Redesigning a minibinder against an acyl-CoA thioester hydrolase

The target is an acyl-CoA thioester hydrolase from Methylacidiphilum.

Target sequence: MPVLPELPECESKIKTFFFDTDSCGLVHNIAYLRFVEIARSELAERLGWPLKEMEKTGLVPVVVKTEIVYKSPARLGDIISIISRLSRIERVRFQIDFELRKESPTGSLLAECRQILACIKLPERKPSPIPLNWAQSYPWLVGKKTENS

Starting binder sequence: SEAAAFERAKAAVRRERPDLDKLLEVTAYPDYRDDDGRDYYMFVFTFLDDDDDDDDGWVVIVASVAKSDGSVTLNILDSSD

In silico complex, binder last:
């Protein structure tokens, strides 16, 4: 089993591109979901669940719910700094929180996002337990209540 | 002390899940502080639960022992639930 980091979090930096912008020259609200997916993928790799592991085991995360609050706009050419963190672990579900900021982890807050995901075993598409080593490495996340519980 | 807290944690786990007998691992976190600022000894018990042919079953029990009064709170993840 891979050694997991002490804290279940990751910083991602994402450049914005022309296709991310709307007719007003601002980053489109939909583009923020692209940024979130990239950050989630980088966090998953850090937590021992890269795409190769998903292919090997058939265990995949499936987004159940996304909540996003837009705080201030980003513009073409901005770099989006995202802190993603695993914030809650249940038997078959987990929560990831995202904080999106301009340029750096201390920059202007652009958006906050929260996702609830389920572990699904393919090809059957049935719920499966979260990785054991997450429960062992991040025990303080076990039993923590979510906003929708 | 950590040793006394561990004995309390073990007793609570045995009371709650007397059916679990294949302890694989225990990890201690002696300085956990919750969001309200309360301090705990935290113990993470990992059990195998291999009751039938299709299980790589496991149970993780997180036992938090309050430093203030020795009370024990259990949070249980059972892979088969």
């Amino acid at each position: 089993m891979p050694v997991l980091p002490e804290l279940p979090e990751c910083e991602s930096k994402i450049k914005t591109f022309f296709f991310d912008t709307d007719s007003c020259g601002l980053v489109h609200n939909i583009a923020y979901l692209r940024f979130v997916e990239i950050a989630r993928s980088e966090l998953a790799e850090r937590l021992g669940w890269p795409l190769k592991e998903m292919e090997k085991t058939g265990l995949v995360p499936v987004v159940v719910k996304t909540e996003i609050v837009y705080k201030s706009p980003a513009r073409l050419g901005d770099i989006i700094s995202i802190i993603s963190r695993l914030s809650r672990i249940e038997r078959v579900r987990f929560q990831i929180d995202f904080e999106l900021r301009k340029e750096s982890p201390t920059g202007s807050l652009l958006a906050e996002c929260r996702q609830i995901l389920a572990c699904i075993k393919l090809p059957e598409r049935k719920p499966s337990p979260i990785p054991l080593n997450w429960a062992q490495s991040y025990p303080w996340l076990v039993g923590k209540k979510t906003e929708n519980s | 002390s950590e040793a006394a807290a561990f004995e309390r944690a073990k007793a609570a786990v045995r009371r709650e899940r007397p059916d679990l007998d294949k302890l694989l691992e225990v990890t201690a976190y002696p300085d956990y502080r919750d969001d309200d600022g309360r301090d705990y000894y935290m113990f993470v018990f990992t059990f195998l639960d291999d009751d039938d042919d299709d299980d790589d079953g496991w149970v993780v029990i997180v036992a938090s022992v309050a430093k203030s009064d020795g009370s024990v709170t259990l949070n249980i993840l059972d892979s088969s639930d």

Every structure and every effect on binding described here is a computational prediction, not a measurement.

The first round replaces L with W at binder position 77, where the leucine on strand 5 rests against target E90, R91 and V142. With this variant, binding is expected to fall sharply relative to the starting design, which remains the incumbent. No reliable bound arrangement emerges, perhaps because the rigid indole is too large for the space leucine fills.

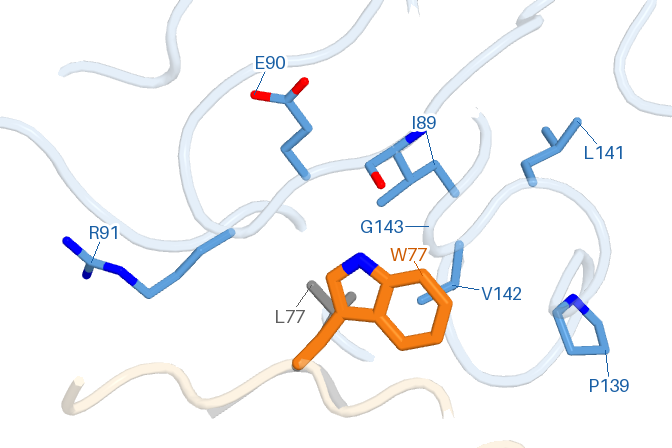
L to W at position 77, overlaid on the earlier pose near target E90, R91 and V142, with the old side chain gray, the new one orange and target residues blue. Dashes in these pictures mark polar contacts in a single prediction; the text follows the consensus of the predictions, so the two can differ.

Next comes S to R at position 80, a loop serine that only grazes target R91. This variant is predicted to bind better, and it becomes the incumbent. The arginine is just as peripheral, so its own contacts do not explain the gain. Elsewhere, binder L77 picks up target I130, while binder M42 loses target W140.

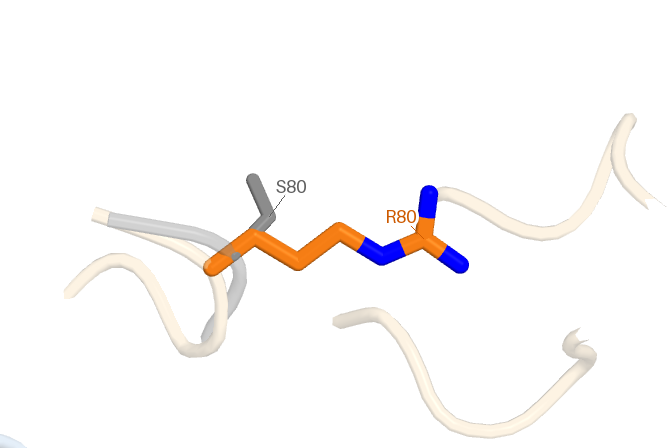
S to R at position 80, with no target residue close enough to draw.

The following round combines V to I at position 60, L to Y at 77 and D to N at 81. The valine sits on target A135, the leucine on E90, R91 and I130, and the aspartate brushes R91. Predicted binding drops steeply, and the incumbent stays. The model cannot place this variant convincingly. Another aromatic at 77 is a suspect, though its effect cannot be separated from the others.

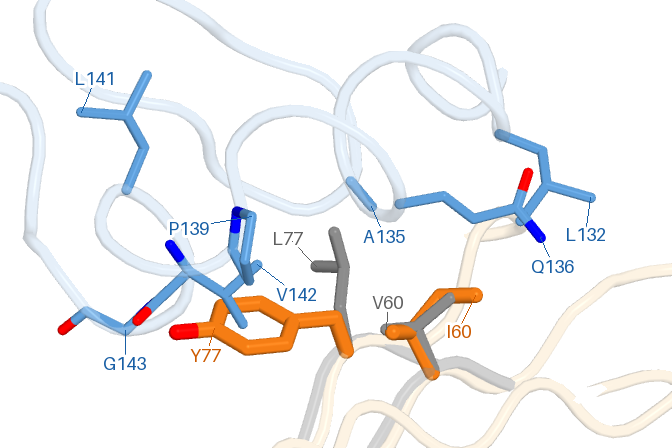
L to Y at 77 and V to I at 60, overlaid on the earlier pose near target A135, P139 and V142.

Now A to E at position 3, in helix 1 and without steady target contact, accompanies R to S at 80, at the fringe of target R91. The predicted effect is weaker binding, so neither is kept. Neither new residue holds a contact, although binder M42 regains target W140. The loss fits the earlier preference for arginine at 80, but the glutamate may contribute.

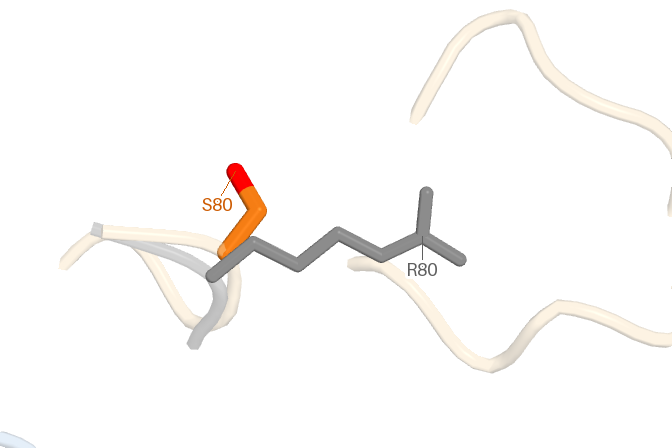
R to S at position 80, with no target residue within drawing range.

The next pair is E to S at position 25, which skims target Q136, and V to M at 62, which lies against P139 and V142. Computed binding is on par with that of the incumbent, which is retained. The methionine keeps P139 and trades V142 for W140. Binder W58 and V60 gain target A135 and Q136 respectively, while binder Y29 and M42 lose P139, so gains and losses may cancel.

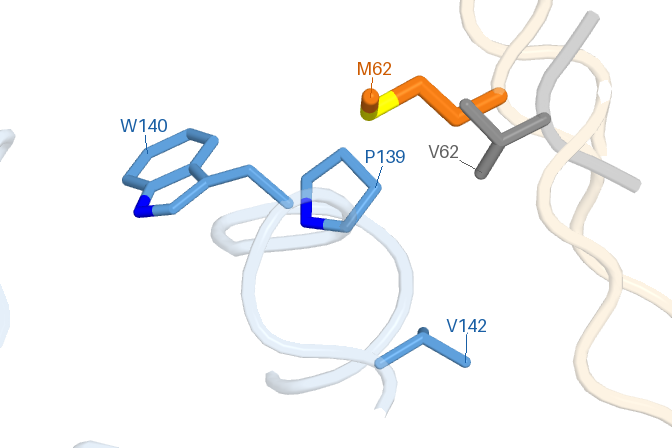
V to M at position 62, with target P139, W140 and V142.

Then T to V at position 46 is paired with V to I at 62. The threonine touches target L132 and hydrogen-bonds to Q136, while the valine covers P139 and V142. Binding is expected to decrease greatly, and the incumbent stands. No dependable pose is found. Valine lacks the hydroxyl for that hydrogen bond, and branched isoleucine may fit less easily than flexible methionine did, but neither is tested alone.

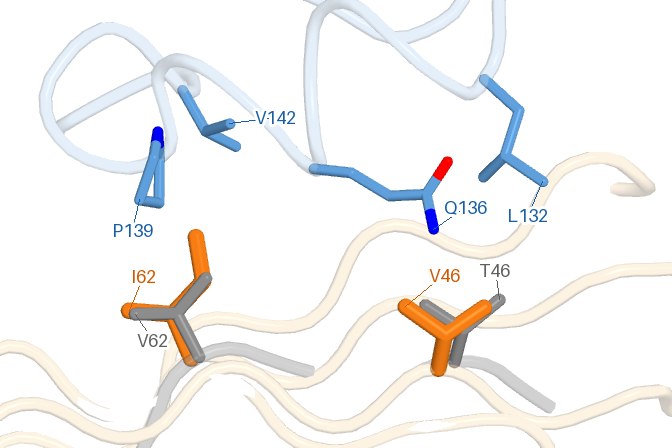
V to I at 62 and T to V at 46, with target L132, Q136, P139 and V142.

A single replacement follows, D to Y at position 78, where the strand 5 aspartate only just reaches target R91. The variant is predicted to bind far worse and is dropped. Its placement on the target is unresolved. So light a contact hardly explains this, although losing a negative charge near the arginine or adding a bulky ring could matter.

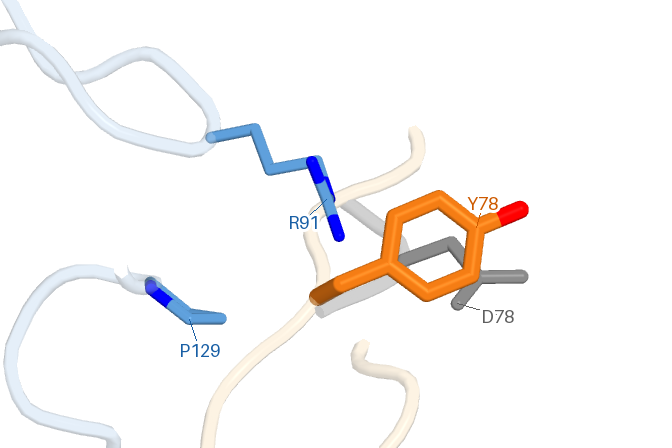
D to Y at position 78, with target R91 and P129.

The next round introduces T to D at position 46 and N to D at 75. The threonine contacts target L132 and Q136, and the asparagine lies on V142. Modelled binding plunges, leaving the incumbent in place. There is no credible complex to inspect, but both replacements would put a carboxylate beside a hydrophobic target side chain, where shedding water is costly.

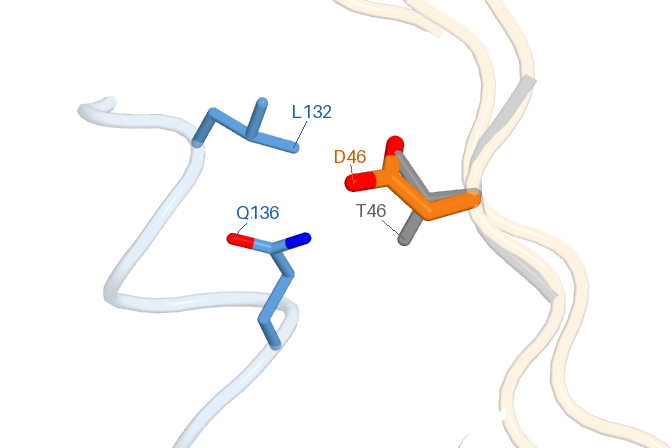
T to D at position 46, overlaid on the earlier pose beside target L132 and Q136.

Another round brings E to D at position 25, Y to Q at 32 and S to E at 79. The glutamate grazes target Q136, the tyrosine leans on W140, and the serine touches P129 while its backbone hydrogen-bonds to R91. The expected effect is much weaker binding, and the set is discarded. No pose is trustworthy. Removing the ring from W140 or putting a charge beside P129 could each be responsible.

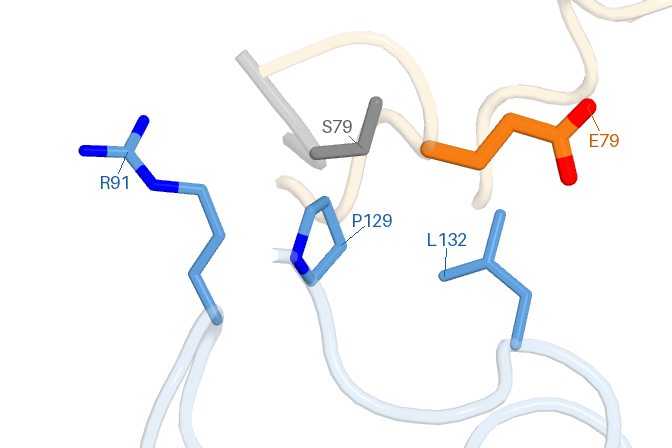
S to E at position 79, with target R91, P129 and L132.

T to V at position 46 returns, now with L to F at 77. The threonine meets target L132 and Q136, and the leucine E90, R91 and I130. Computed binding is weaker than the incumbent's, so both are rejected. The binder shifts, and the phenylalanine adds target I89, L132, A135 and V142 to the leucine's partners. The valine touches Q136 without a hydrogen bond, and binder S79 leaves target P129. Broader contact at 77 apparently fails to offset what the pair disturbs.

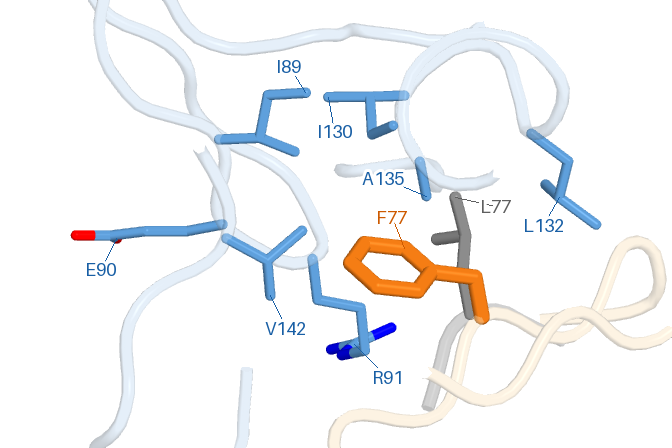
L to F at position 77, with the old binder overlaid on the new pose near target I89, E90, R91, I130 and V142.

The next replacements are A to R at position 3 and Y to N at 40, on helix 1 and strand 3, neither in steady contact with the target. Binding is expected to increase, and this variant becomes the incumbent. The new residues make no steady contact either. An effect on the binder's fold or overall charge is possible, but the interface offers no explanation.

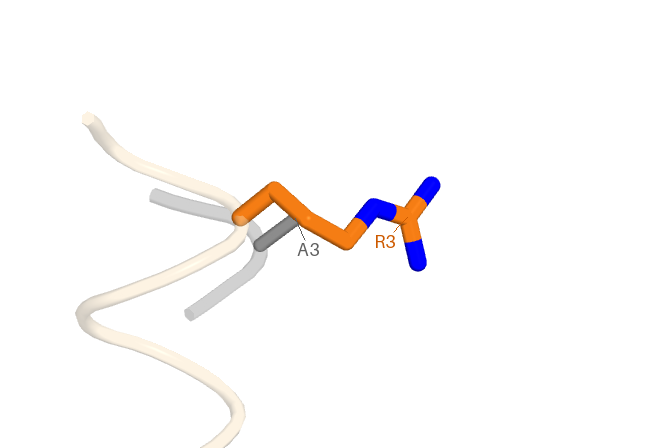
A to R at position 3, with no target residue near enough to show.

On strand 1, the following round makes E to D at position 25, A to V at 28 and Y to R at 29. The glutamate skims target Q136, the alanine has no regular partner, and the tyrosine rests on P139. This variant is predicted to bind better than the incumbent, and all three carry forward. Positions 25 and 28 now have no steady target contact, but the arginine lies along P139 and W140 and hydrogen-bonds to the S137 backbone. Binder M42 also recovers W140. Arginine's long stem and polar tip plausibly suit this helical patch, though the gain belongs to the set.

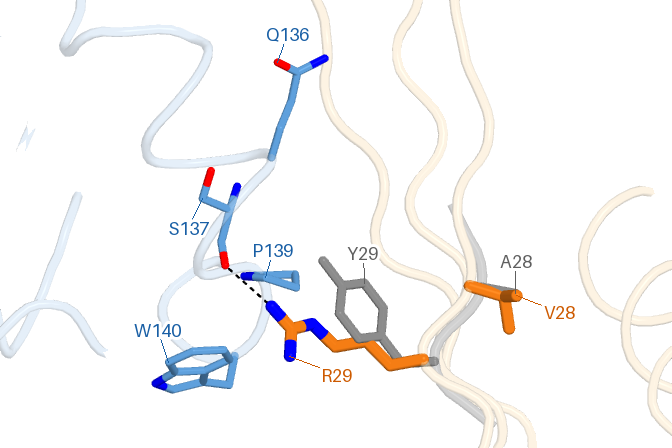
Y to R at 29 and A to V at 28, with target Q136, S137, P139 and W140.

Next are S to F at position 79 and D to Y at 81, loop residues that respectively touch target P129 and brush R91. Predicted binding falls heavily, and the incumbent is unchanged. The model finds no convincing arrangement, suggesting that this short tail may not accommodate both rings.

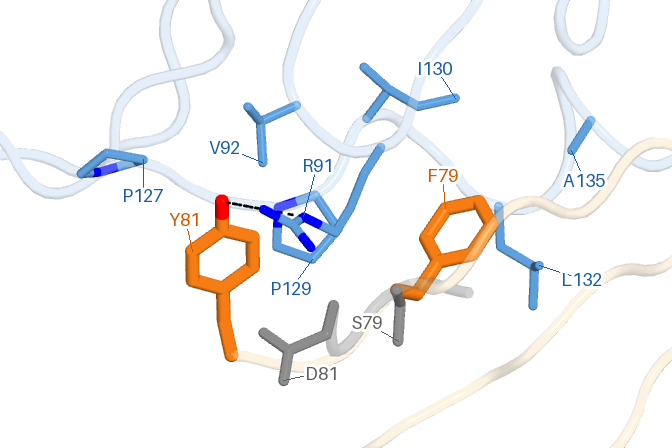
S to F at 79 and D to Y at 81, with target R91, P129 and I130.

R to W at position 80 then alters the arginine lying at the margin of target R91. The predicted effect is far weaker binding, so arginine stays. Tryptophan makes the same glancing contact, which leaves the loss unexplained. An exposed position like this may simply prefer a charged, well-hydrated side chain.

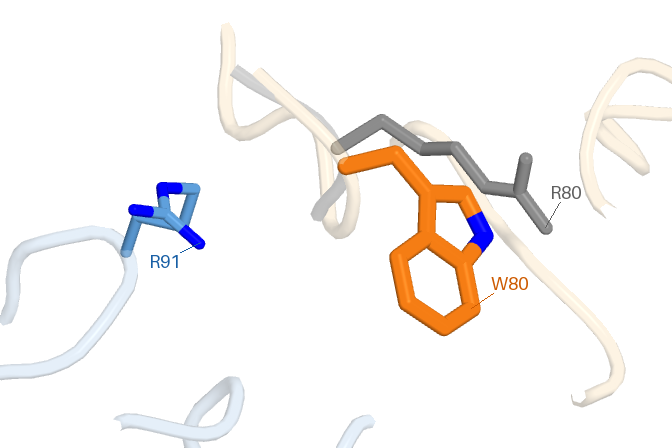
R to W at position 80, with target R91.

The next round combines Y to K at position 32, I to F at 76 and D to N at 78. The tyrosine lies on target W140, while the other two graze V142 and R91 respectively. Computed binding is much weaker, and the incumbent holds. The lysine keeps W140, reaches target L7 and forms a salt bridge with target E6, and binder D81 pairs with target R91. However, binder R29, W58 and N75 lose W140, I130 and V142 respectively. The new charge pairs seem a poor exchange for that packing.

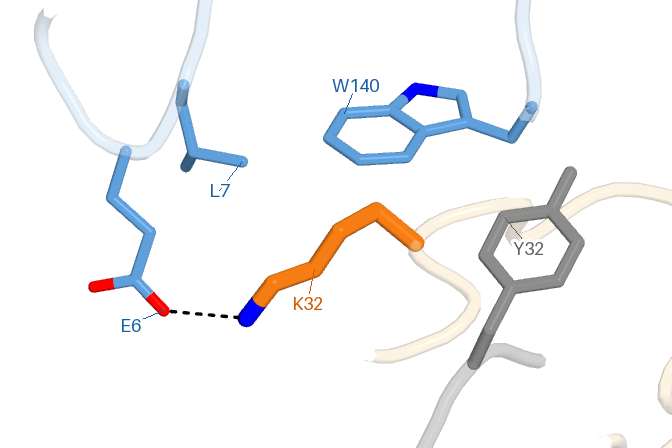
Y to K at position 32, with the old binder overlaid on the new pose near target E6, L7 and W140.

S to A at position 68 changes a loop residue with no lasting target contact. Binding is expected to stay level, and the serine is retained. Alanine makes no steady contact either, so the hydroxyl appears to matter little.

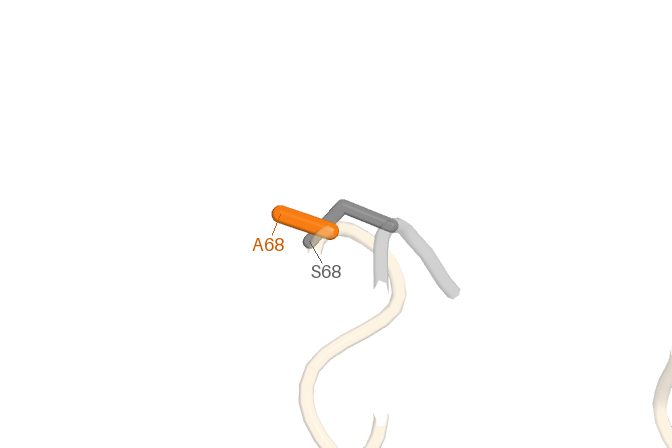
S to A at position 68, with no target residue close enough to draw.

Strand 5 then receives N to R at position 75, L to F at 77 and D to V at 78. The asparagine covers target V142 and G143, the leucine meets E90, R91 and I130, and the aspartate skims R91. The variant is predicted to bind far worse and is set aside. The binder shifts, leaving the arginine without a steady partner and moving the phenylalanine onto P139, W140 and V142. Binder R29 and Y32 lose their packing there, and new contacts from strand 1 apparently do not compensate.

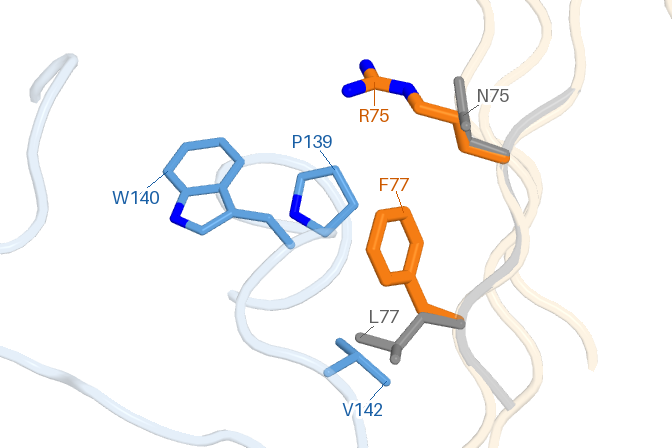
L to F at 77 and N to R at 75, with the old binder overlaid on the new pose near target P139, W140 and V142.

Another round makes W to L at position 58, I to L at 76 and R to Q at 80. The tryptophan spans target I130 and L132, while the other two lightly touch V142 and R91 respectively. Modelled binding drops sharply, so the incumbent remains. No reliable complex forms. Leucine may be too small to cover that hydrophobic patch, though losing the arginine could also contribute.

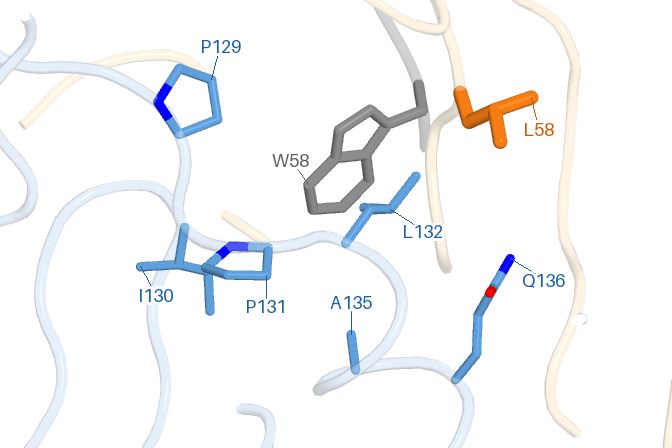
W to L at position 58, with target I130, P131 and L132.

Then come E to A at position 7, in helix 1, and S to N at 64, on strand 4, neither with a steady target partner. Predicted binding gets neither stronger nor weaker, and they are not adopted. Both positions remain out of steady contact, consistent with the unchanged prediction.

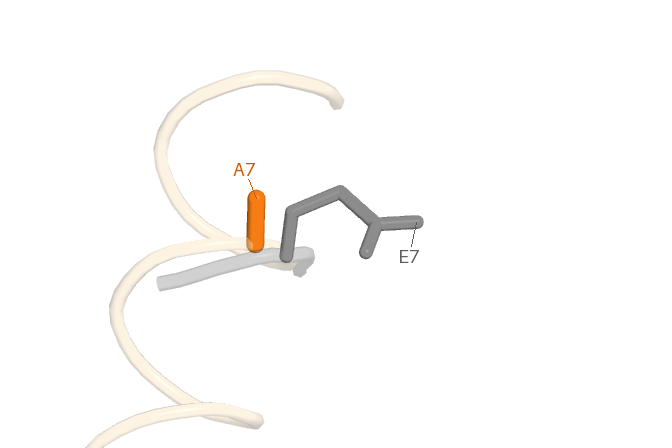
E to A at position 7, with no target residue within drawing range.

The best design overall carries R3, D25, V28, R29, N40 and R80. It is predicted to bind far better than the start, with a confidently modelled interface.

Final binder sequence: SERAAFERAKAAVRRERPDLDKLLDVTVRPDYRDDDGRDNYMFVFTFLDDDDDDDDGWVVIVASVAKSDGSVTLNILDSRD

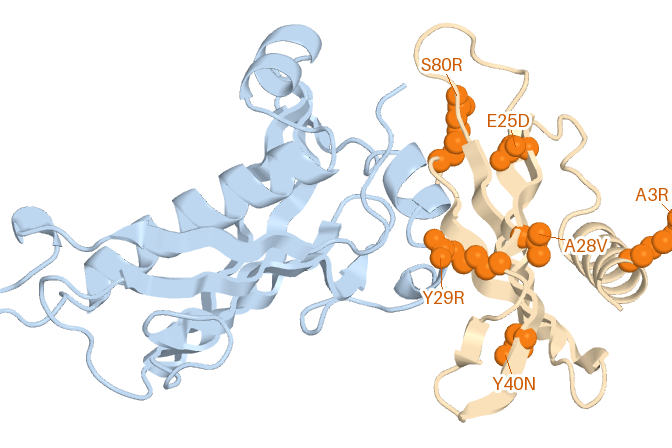
The final complex, with the target pale blue, the binder pale orange and side chains that differ from the start as orange spheres.

The predictions favor a binder sheet with mostly nonpolar side chains laid over the target's stretch from P129 to K144. Binder M42, V44 and V62 gather on target P139, Y32 meets W140, V60 covers A135, and the broad ring of W58 spans I130 and L132. At the edge, L77 fits against target E90, R91 and I130. Polar residues complete the interface: binder T46 hydrogen-bonds to Q136, R29 packs on P139 and W140 while bonding to the S137 backbone, D35 pairs with K144, and neutral N75 and small S79 rest on V142 and P129 respectively.

The predictions also favor arginine at binder position 80, despite its slight contact. They disfavor aromatic rings at 77 through 81, and variants that remove the hydroxyl at 46, put a charge at 75 or give up the rings at 32 and 58. Only tryptophan at 77 or 80 and tyrosine at 78 are shown to be unfavorable alone, so the other cautions are less certain.